Mutational analysis of a minibinder against a bacterial virulence factor domain-containing protein

The target is a virulence factor domain-containing protein from Bacteria, and the sequence used may be a single domain of it.

Target sequence: MATYKILYWQEVPSQIRAEDGEDEITLPMPPKFMERIDQLATQRGLHGSDDYLAQWRWSDEEEREGSAQEVAEAVKAELESNCP

Starting minibinder sequence: GSKSVVERVREILRDPEADFREKLKEIERALEEVEEISEEEQRELRDIFRDLKEEAEKSEEAARLLKEALRRAAGKVRPIIRYMIGQLYAALQ

This is the structural model for those sequences.
Amino acid sequence: MATYKILYWQEVPSQIRAEDGEDEITLPMPPKFMERIDQLATQRGLHGSDDYLAQWRWSDEEEREGSAQEVAEAVKAELESNCP
Amino acid sequence: GSKSVVERVREILRDPEADFREKLKEIERALEEVEEISEEEQRELRDIFRDLKEEAEKSEEAARLLKEALRRAAGKVRPIIRYMIGQLYAALQ
Repeated sequence: MATYKILYWQEVPSQIRAEDGEDEITLPMPPKFMERIDQLATQRGLHGSDDYLAQWRWSDEEEREGSAQEVAEAVKAELESNCP
Repeated sequence: GSKSVVERVREILRDPEADFREKLKEIERALEEVEEISEEEQRELRDIFRDLKEEAEKSEEAARLLKEALRRAAGKVRPIIRYMIGQLYAALQ
């Protein structure tokens, strides 16, 4: 049993953090998510450092069966499948 | 020789003579030299940025310096700088 949360910039996921009482895993999304965040920040006129930084948020924590590593990988795969 | 960007960032952070401002500038320069960052390199850089967080906590003006780096970011380095500094800020929350 692991808990996990996702770091977003607006609607775009950037990383998954999971822990299971023994391990703490942080797993980044693939580089195209970084590129998407930059594209959206530019398109949406978030030119000021404060405006851009204010968009980063952690999701609520959720639980899932598995080790921290297994859960992080599963959540990453699900988020990738939702990416256009 | 040709060092990975991860190795270069690690060396920058280990330098006891450089302060936070100098380390941040050197990281920006190292990132400017890469064409792409692999998923593995991204993971390693995130771990290394945990050490940068510790350095930032020792600096009275770290937040200002990070915001200045965001403002300077342009071209191909902009996505990398925005991403890394944004994740650092989120980790400090």

All structures are computed, and every statement about binding is a prediction drawn from a modelled interface rather than a measurement.

1. The short version for S38K with E39K is a prediction of much weaker binding. In the starting design, binder S38 grazes target P31, while binder E39, in helix 3, rests against target P30 and forms a salt bridge with target K76. Neither lysine keeps a lasting contact, and binder Q42 and R46 lose their hydrogen bonds to the target backbone. Reversing the charge near target K76 may dislodge this helix, although the two mutations cannot be separated. The starting design remains the parent.

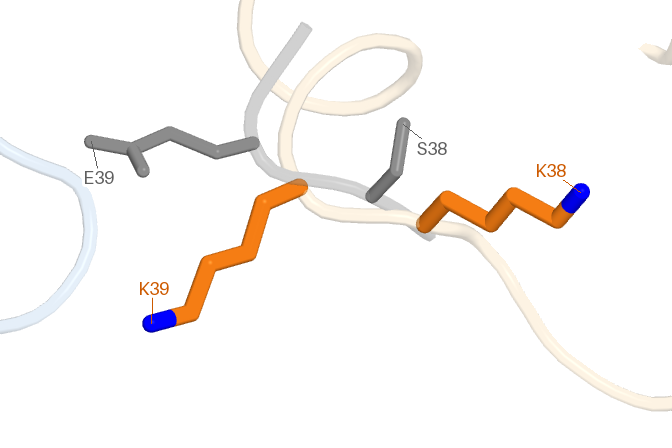
S38K and E39K, with the old binder laid onto the new pose and no target residue near enough to draw; close-ups show old side chains in gray, new ones in orange and target residues in blue. Throughout, dashed lines are the polar contacts of just the one model drawn; a bond that most other predictions lack is treated as absent in the text.

2. As for L70F, the binder is predicted to bind better. The leucine, in helix 4, lies against target S49, Y52 and L53, yet the phenylalanine has no persistent partner. The pose shifts: binder R71 and A74 settle against target L53, and binder Q87 reaches target Q15, while the salt bridge from binder E39 to target K76 disappears. The benefit may therefore come from reseating the binder rather than from contacts made by the ring. L70F is carried forward.

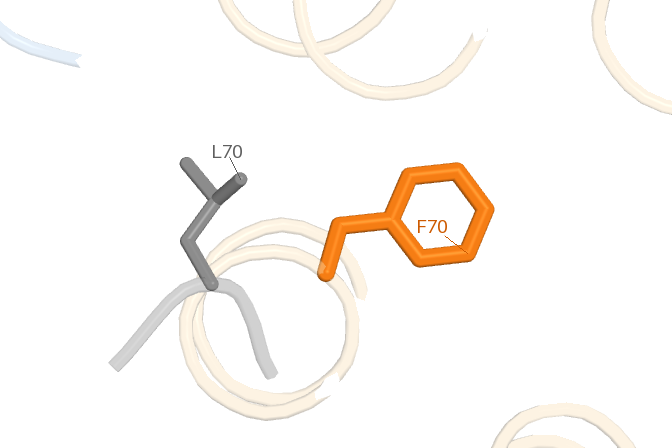
L70F, with the old binder laid onto the new pose and no target residue near enough to draw.

3. Once Y89F and A91F are introduced, the binder is expected to hold the target about as before. Both lie in helix 5. Binder residue 89 meets target L53 with or without its hydroxyl. Binder A91 only brushes target W58, whereas F91 lies against both W58 and target R17. This extra contact brings no evident net benefit, and the parent is retained.

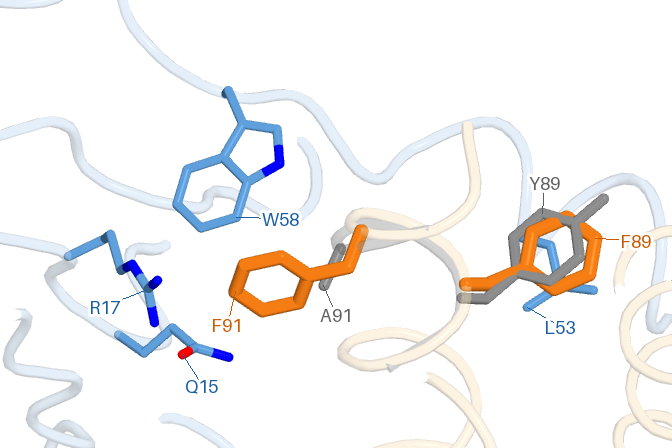
Y89F and A91F, shown with target Q15, R17, L53 and W58.

4. R82H, in short, is predicted to bind far worse. Binder R82, in helix 5, forms a salt bridge with target D38 and lies against target Y52. With histidine there, the binder cannot be placed reliably, so no new contacts can be described. Histidine is shorter and mostly uncharged at neutral pH, and presumably cannot supply the reach and charge of arginine. The mutation is discarded.

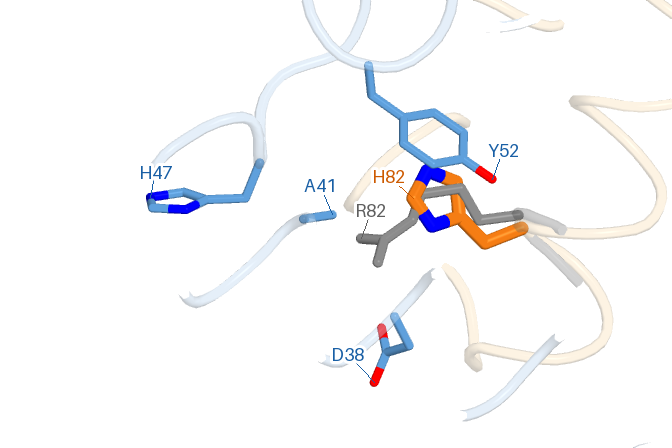
R82H, shown with target D38, A41, H47 and Y52.

5. As for R71I with Y83V, predicted binding ends up much weaker. Binder residue 71 touches target L53 as either arginine or isoleucine. Binder Y83, however, spans target S14, M34, I37 and W56 from helix 5, and valine reaches only M34 and W56. Leaving this largely hydrophobic site underfilled is the more plausible cause, though neither mutation is tested alone. The parent is unchanged.

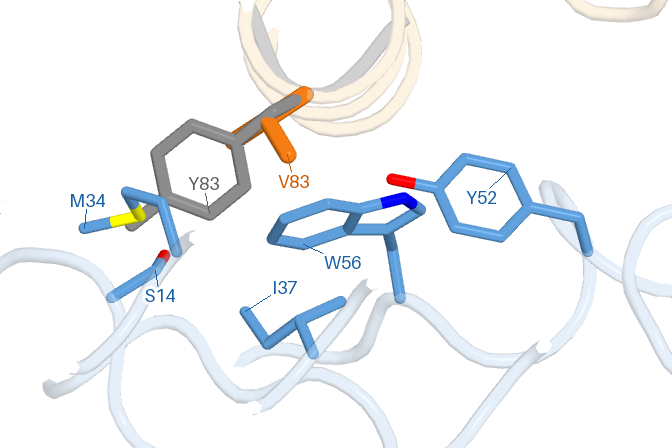
Y83V, shown with target S14, M34, I37, Y52 and W56.

6. With I80V in place, the modelled binder holds the target much as it did. Isoleucine and valine both contact target M34 from helix 5, suggesting that a branched hydrophobic side chain here can spare a carbon. Binder Q87 loses its contact with target Q15 at no apparent cost. The parent keeps I80.

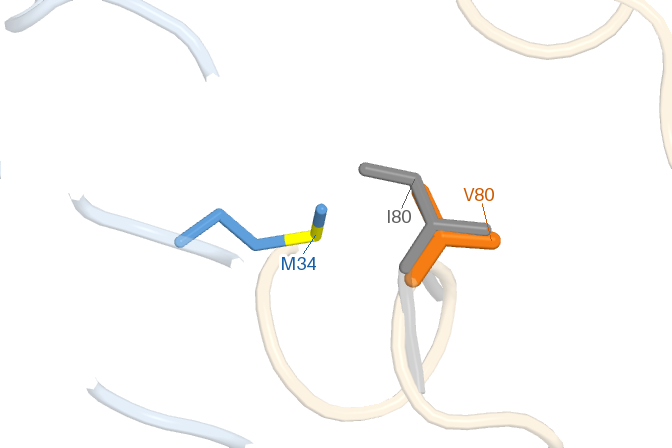
I80V, shown with target M34.

7. The short version for P79Y with I80V is a large predicted loss of binding. In the parent, binder P79 sits against target D38 at the start of helix 5, and binder I80 against target M34. The variant yields no dependable model of the complex. Because I80V alone is tolerated, suspicion falls on P79Y, which may crowd the target or remove a proline that shapes the beginning of the helix. The pair is not kept.

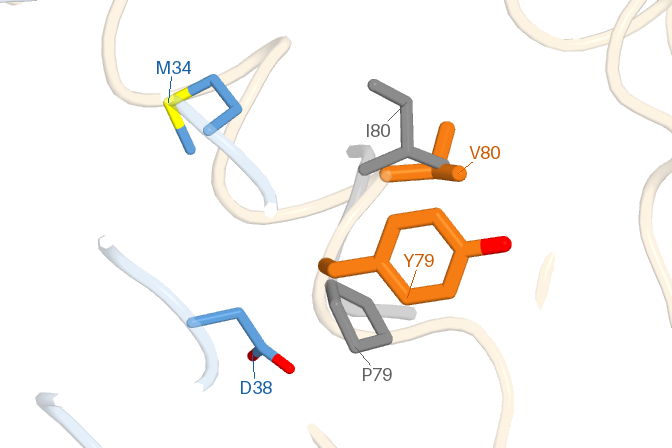
P79Y and I80V, shown with target M34 and D38.

8. As for G86A, the binder is expected to bind far worse. Binder G86, in helix 5, makes only glancing contact with target Y52, L53 and W56, and the alanine variant has no convincing bound arrangement. Alanine usually stabilizes a helix relative to glycine, but here the absence of a side chain probably lets the helix approach these bulky residues closely. The parent retains glycine.

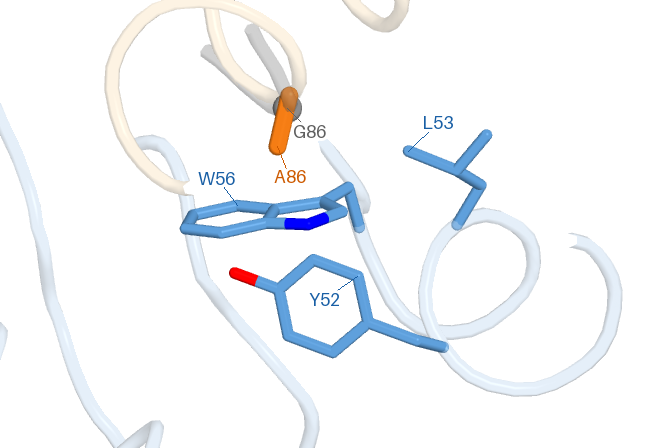
G86A, shown with target Y52, L53 and W56.

9. Once R82Y is made, predicted binding becomes much looser. Where the arginine engages target D38 and Y52, the tyrosine leaves the binder's placement unresolved. Tyrosine is large and can donate a hydrogen bond, but it is neutral and rigid. Together with R82H, this suggests that a ring is a poor substitute for a flexible, positively charged chain. The parent stands.

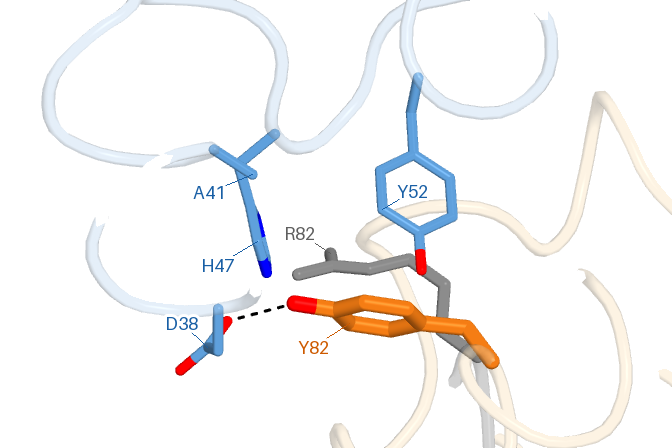
R82Y, shown with target D38, A41, H47 and Y52.

10. For Q87F with A90I, the prediction in brief is far worse binding. In helix 5, binder Q87 contacts target L7, Q15 and W56, and F87 exchanges Q15 for target S14. Binder A90 nestles against target L7 and W56, with a backbone hydrogen bond to target W58. I90 touches L7 and W58 but loses both that bond and the contact with W56. The added bulk may lift the helix off the target's strands, though either mutation could be responsible. Neither is carried forward.

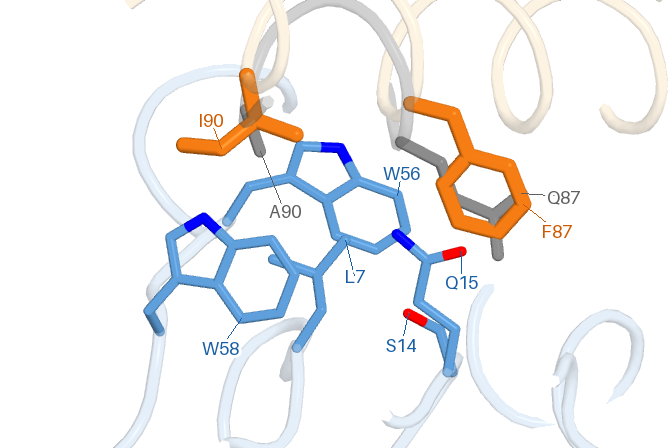
Q87F and A90I, shown with target L7, S14, Q15, W56 and W58.

11. As for E17S, the binder ends up binding worse in the prediction. Binder residue 17 lies in a loop and has no sustained contact with the target as either glutamate or serine. Binder Q87 parts from target Q15, but that also happens without penalty in variant 6, so the contacts do not explain the result. The parent keeps E17.

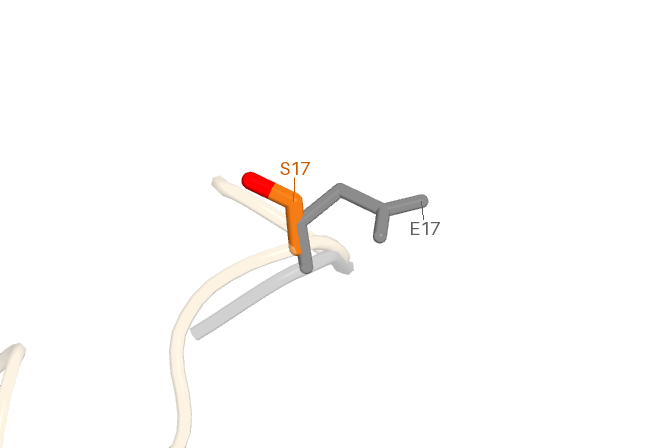
E17S, with no target residue near enough to draw.

12. Once G86S is introduced, the binder is predicted to hold the target far more loosely. Unlike the glycine, the serine presses against target Y52 and W56 and forms a hydrogen bond to W56. However, binder A74 loses target L53, and binder A90 loses its backbone hydrogen bond to target W58. As with alanine, even a small side chain seems to prevent close seating of helix 5, and a new local bond does not compensate. G86 is retained.

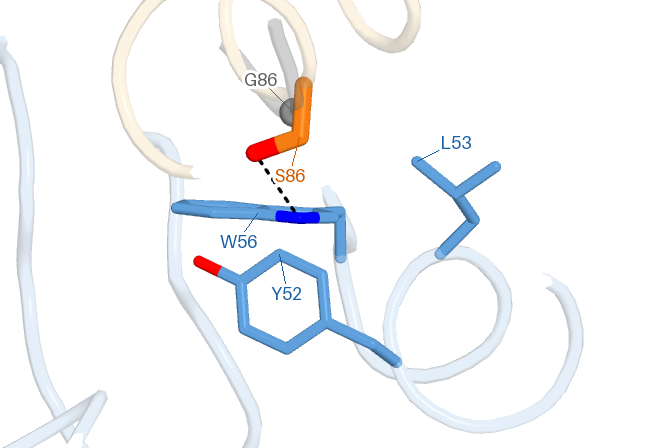
G86S, shown with target Y52, L53 and W56.

13. The short version for F70H is that binding is expected to be much worse. Binder F70 has no regular partner on the target, yet its replacement leaves no trustworthy bound pose. Since leucine and phenylalanine both support a complex, the position may need a nonpolar side chain, either to sit near target Y52 and L53 or to organize the binder's own helices. The parent is kept.

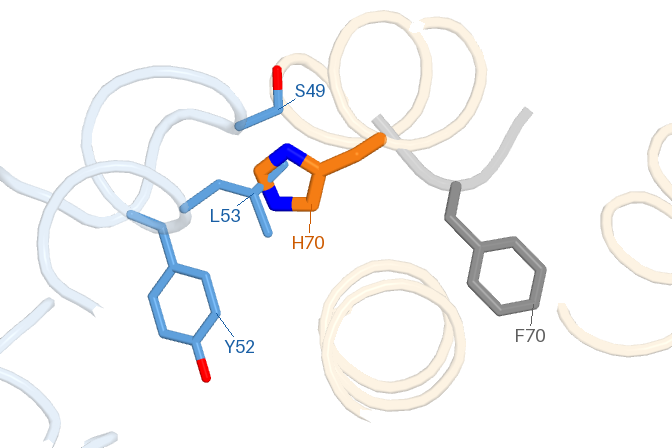
F70H, with the variant laid onto the earlier design's pose and shown with target S49, Y52 and L53.

14. As for K53E with Y89F, the binder ends up with better predicted binding. Binder K53, in helix 3, has no stable contact in the parent, although in variants 1 and 12 it approaches the like-charged target R17. The glutamate forms a salt bridge with that arginine. Binder F89 preserves the tyrosine's contact with target L53. The new charge pair is the likelier source of the gain, but neither mutation is tested alone. Both enter the parent.

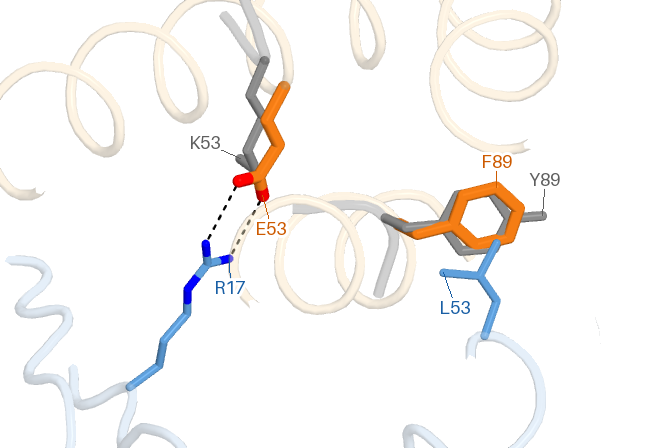
K53E and Y89F, shown with target R17 and L53.

15. With R50N and R82L installed, the binder is expected to bind much more weakly. Binder R50, in helix 3, forms a salt bridge with target E24 despite lying near target R17. Binder R82 pairs with target D38, lies against target Y52 and, in this parent, hydrogen-bonds to the backbone of target H47. The variant cannot be positioned with any certainty. Losing R82 could suffice, given variants 4 and 9, so the cost of R50N is unknown. Both mutations are dropped.

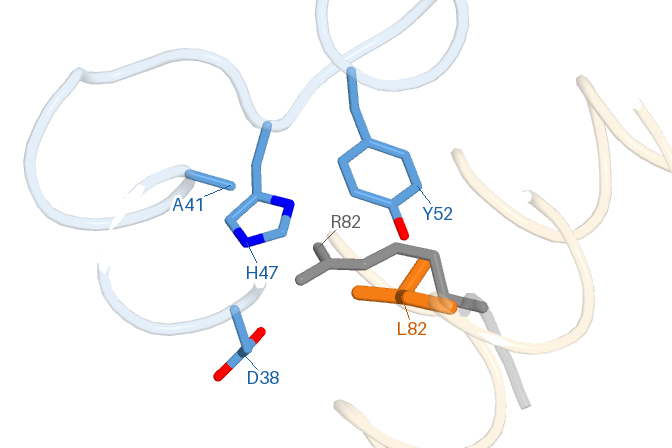
R82L, shown with target D38, A41, H47 and Y52.

16. F70I, in short, is predicted to bind better. The isoleucine contacts target L53, which the phenylalanine does not reliably do, and binder A74 now also meets target S49. Binder R71 gives up a salt bridge with target D50. A compact, branched side chain appears to fit helix 4 against the target well enough to outweigh that loss. The original leucine also touches target L53, so shape and seating probably matter as well as hydrophobicity. F70I is carried forward.

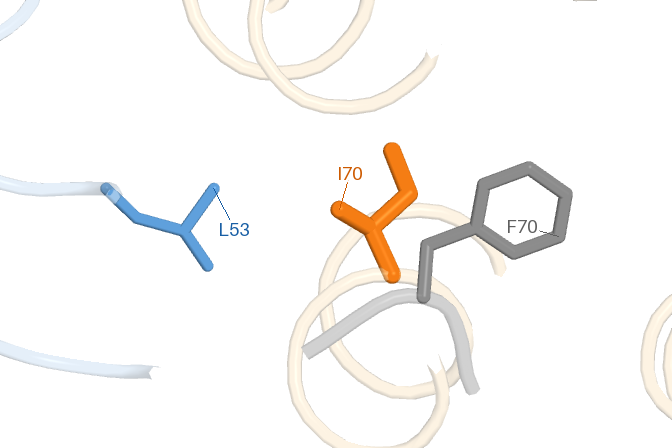
F70I, shown with target L53.

17. As for R82K, predicted binding stays about the same. The lysine keeps the contact with target Y52 and hydrogen-bonds to the backbone of target H47, but lacks the arginine's salt bridge with target D38. Set beside the histidine, tyrosine and leucine variants, this suggests that the site needs a long, positively charged side chain more than that particular bridge. The parent keeps R82.

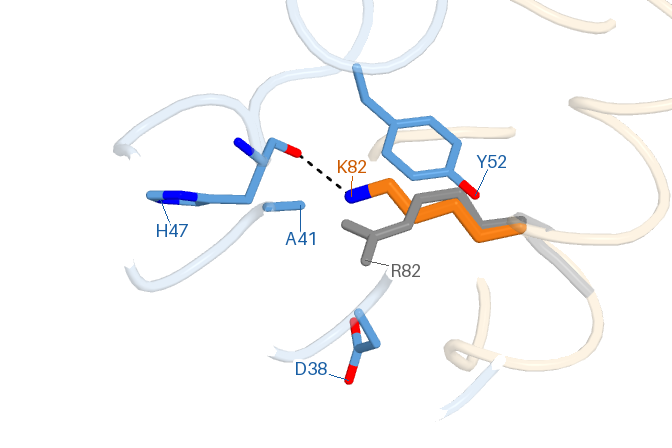
R82K, shown with target D38, A41, H47 and Y52.

18. Once R50L and P79H are made, the binder is predicted to bind far more loosely. Binder L50 has no consistent contact, and the arginine's salt bridge with target E24 is gone. Binder H79 touches target M34 and E35 in addition to the proline's partner, target D38. The pose shifts, separating binder E53 from target R17 and binder R71 from target L53. A larger residue at 79 may displace the binder, in keeping with variant 7, but R50L may also contribute. The parent is retained.

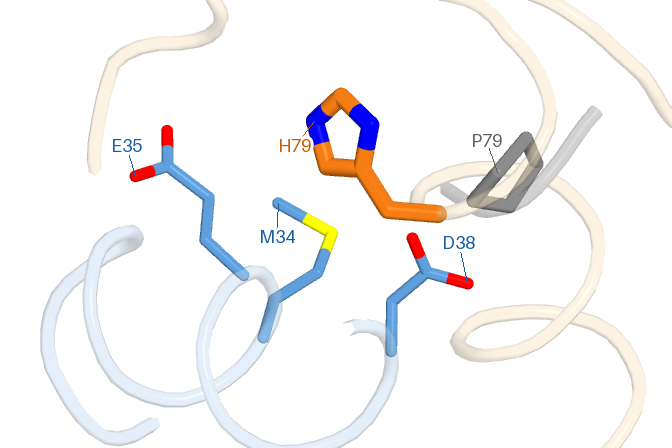
P79H, shown with target M34, E35 and D38.

The best design overall is variant 16, which carries K53E, L70I and Y89F relative to the start. Its interface is modelled with confidence, and it is predicted to bind far better than the starting design.

Final sequence: GSKSVVERVREILRDPEADFREKLKEIERALEEVEEISEEEQRELRDIFRDLEEEAEKSEEAARLLKEAIRRAAGKVRPIIRYMIGQLFAALQ

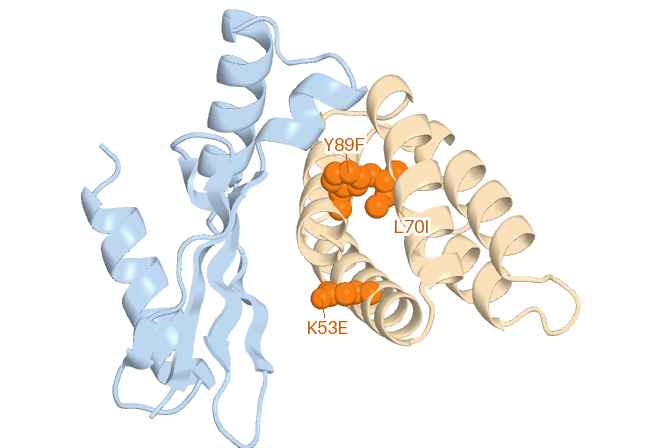
The whole final complex, with the target in pale blue, the binder in pale orange and side chains that differ from the start as orange spheres.

The predictions favor an interface carried by a closely seated binder helix 5. Binder position 82 calls for arginine or lysine beside target D38, H47 and Y52. At 83, the favored residue is a large aromatic, here tyrosine, which covers target M34, I37 and W56 and hydrogen-bonds to the backbone of target S14. Position 86 needs glycine. Binder P79 against target D38, and binder Q87 and A90 against target L7 and W56, are best preserved, although the evidence comes from paired mutations. Binder position 80 accepts isoleucine or valine against target M34, and 89 accepts tyrosine or phenylalanine against target L53.

In helix 4, the predictions favor a nonpolar residue at binder position 70, preferably isoleucine, joining binder R71 and A74 around target L53. In helix 3, they favor complementary charges, with binder E53 facing target R17 and binder R50 facing target E24, though neither is tested in isolation.

The changes to avoid, on these predictions, are a side chain at binder position 86, a neutral residue at 82, histidine at 70 and serine at 17. With less certainty about the individual mutations, the same applies to lysines at 38 and 39, a small residue at 83 and added bulk at 79, 87 and 90. Extra contacts appear to help against this target only when helix 5 can still lie close to its surface.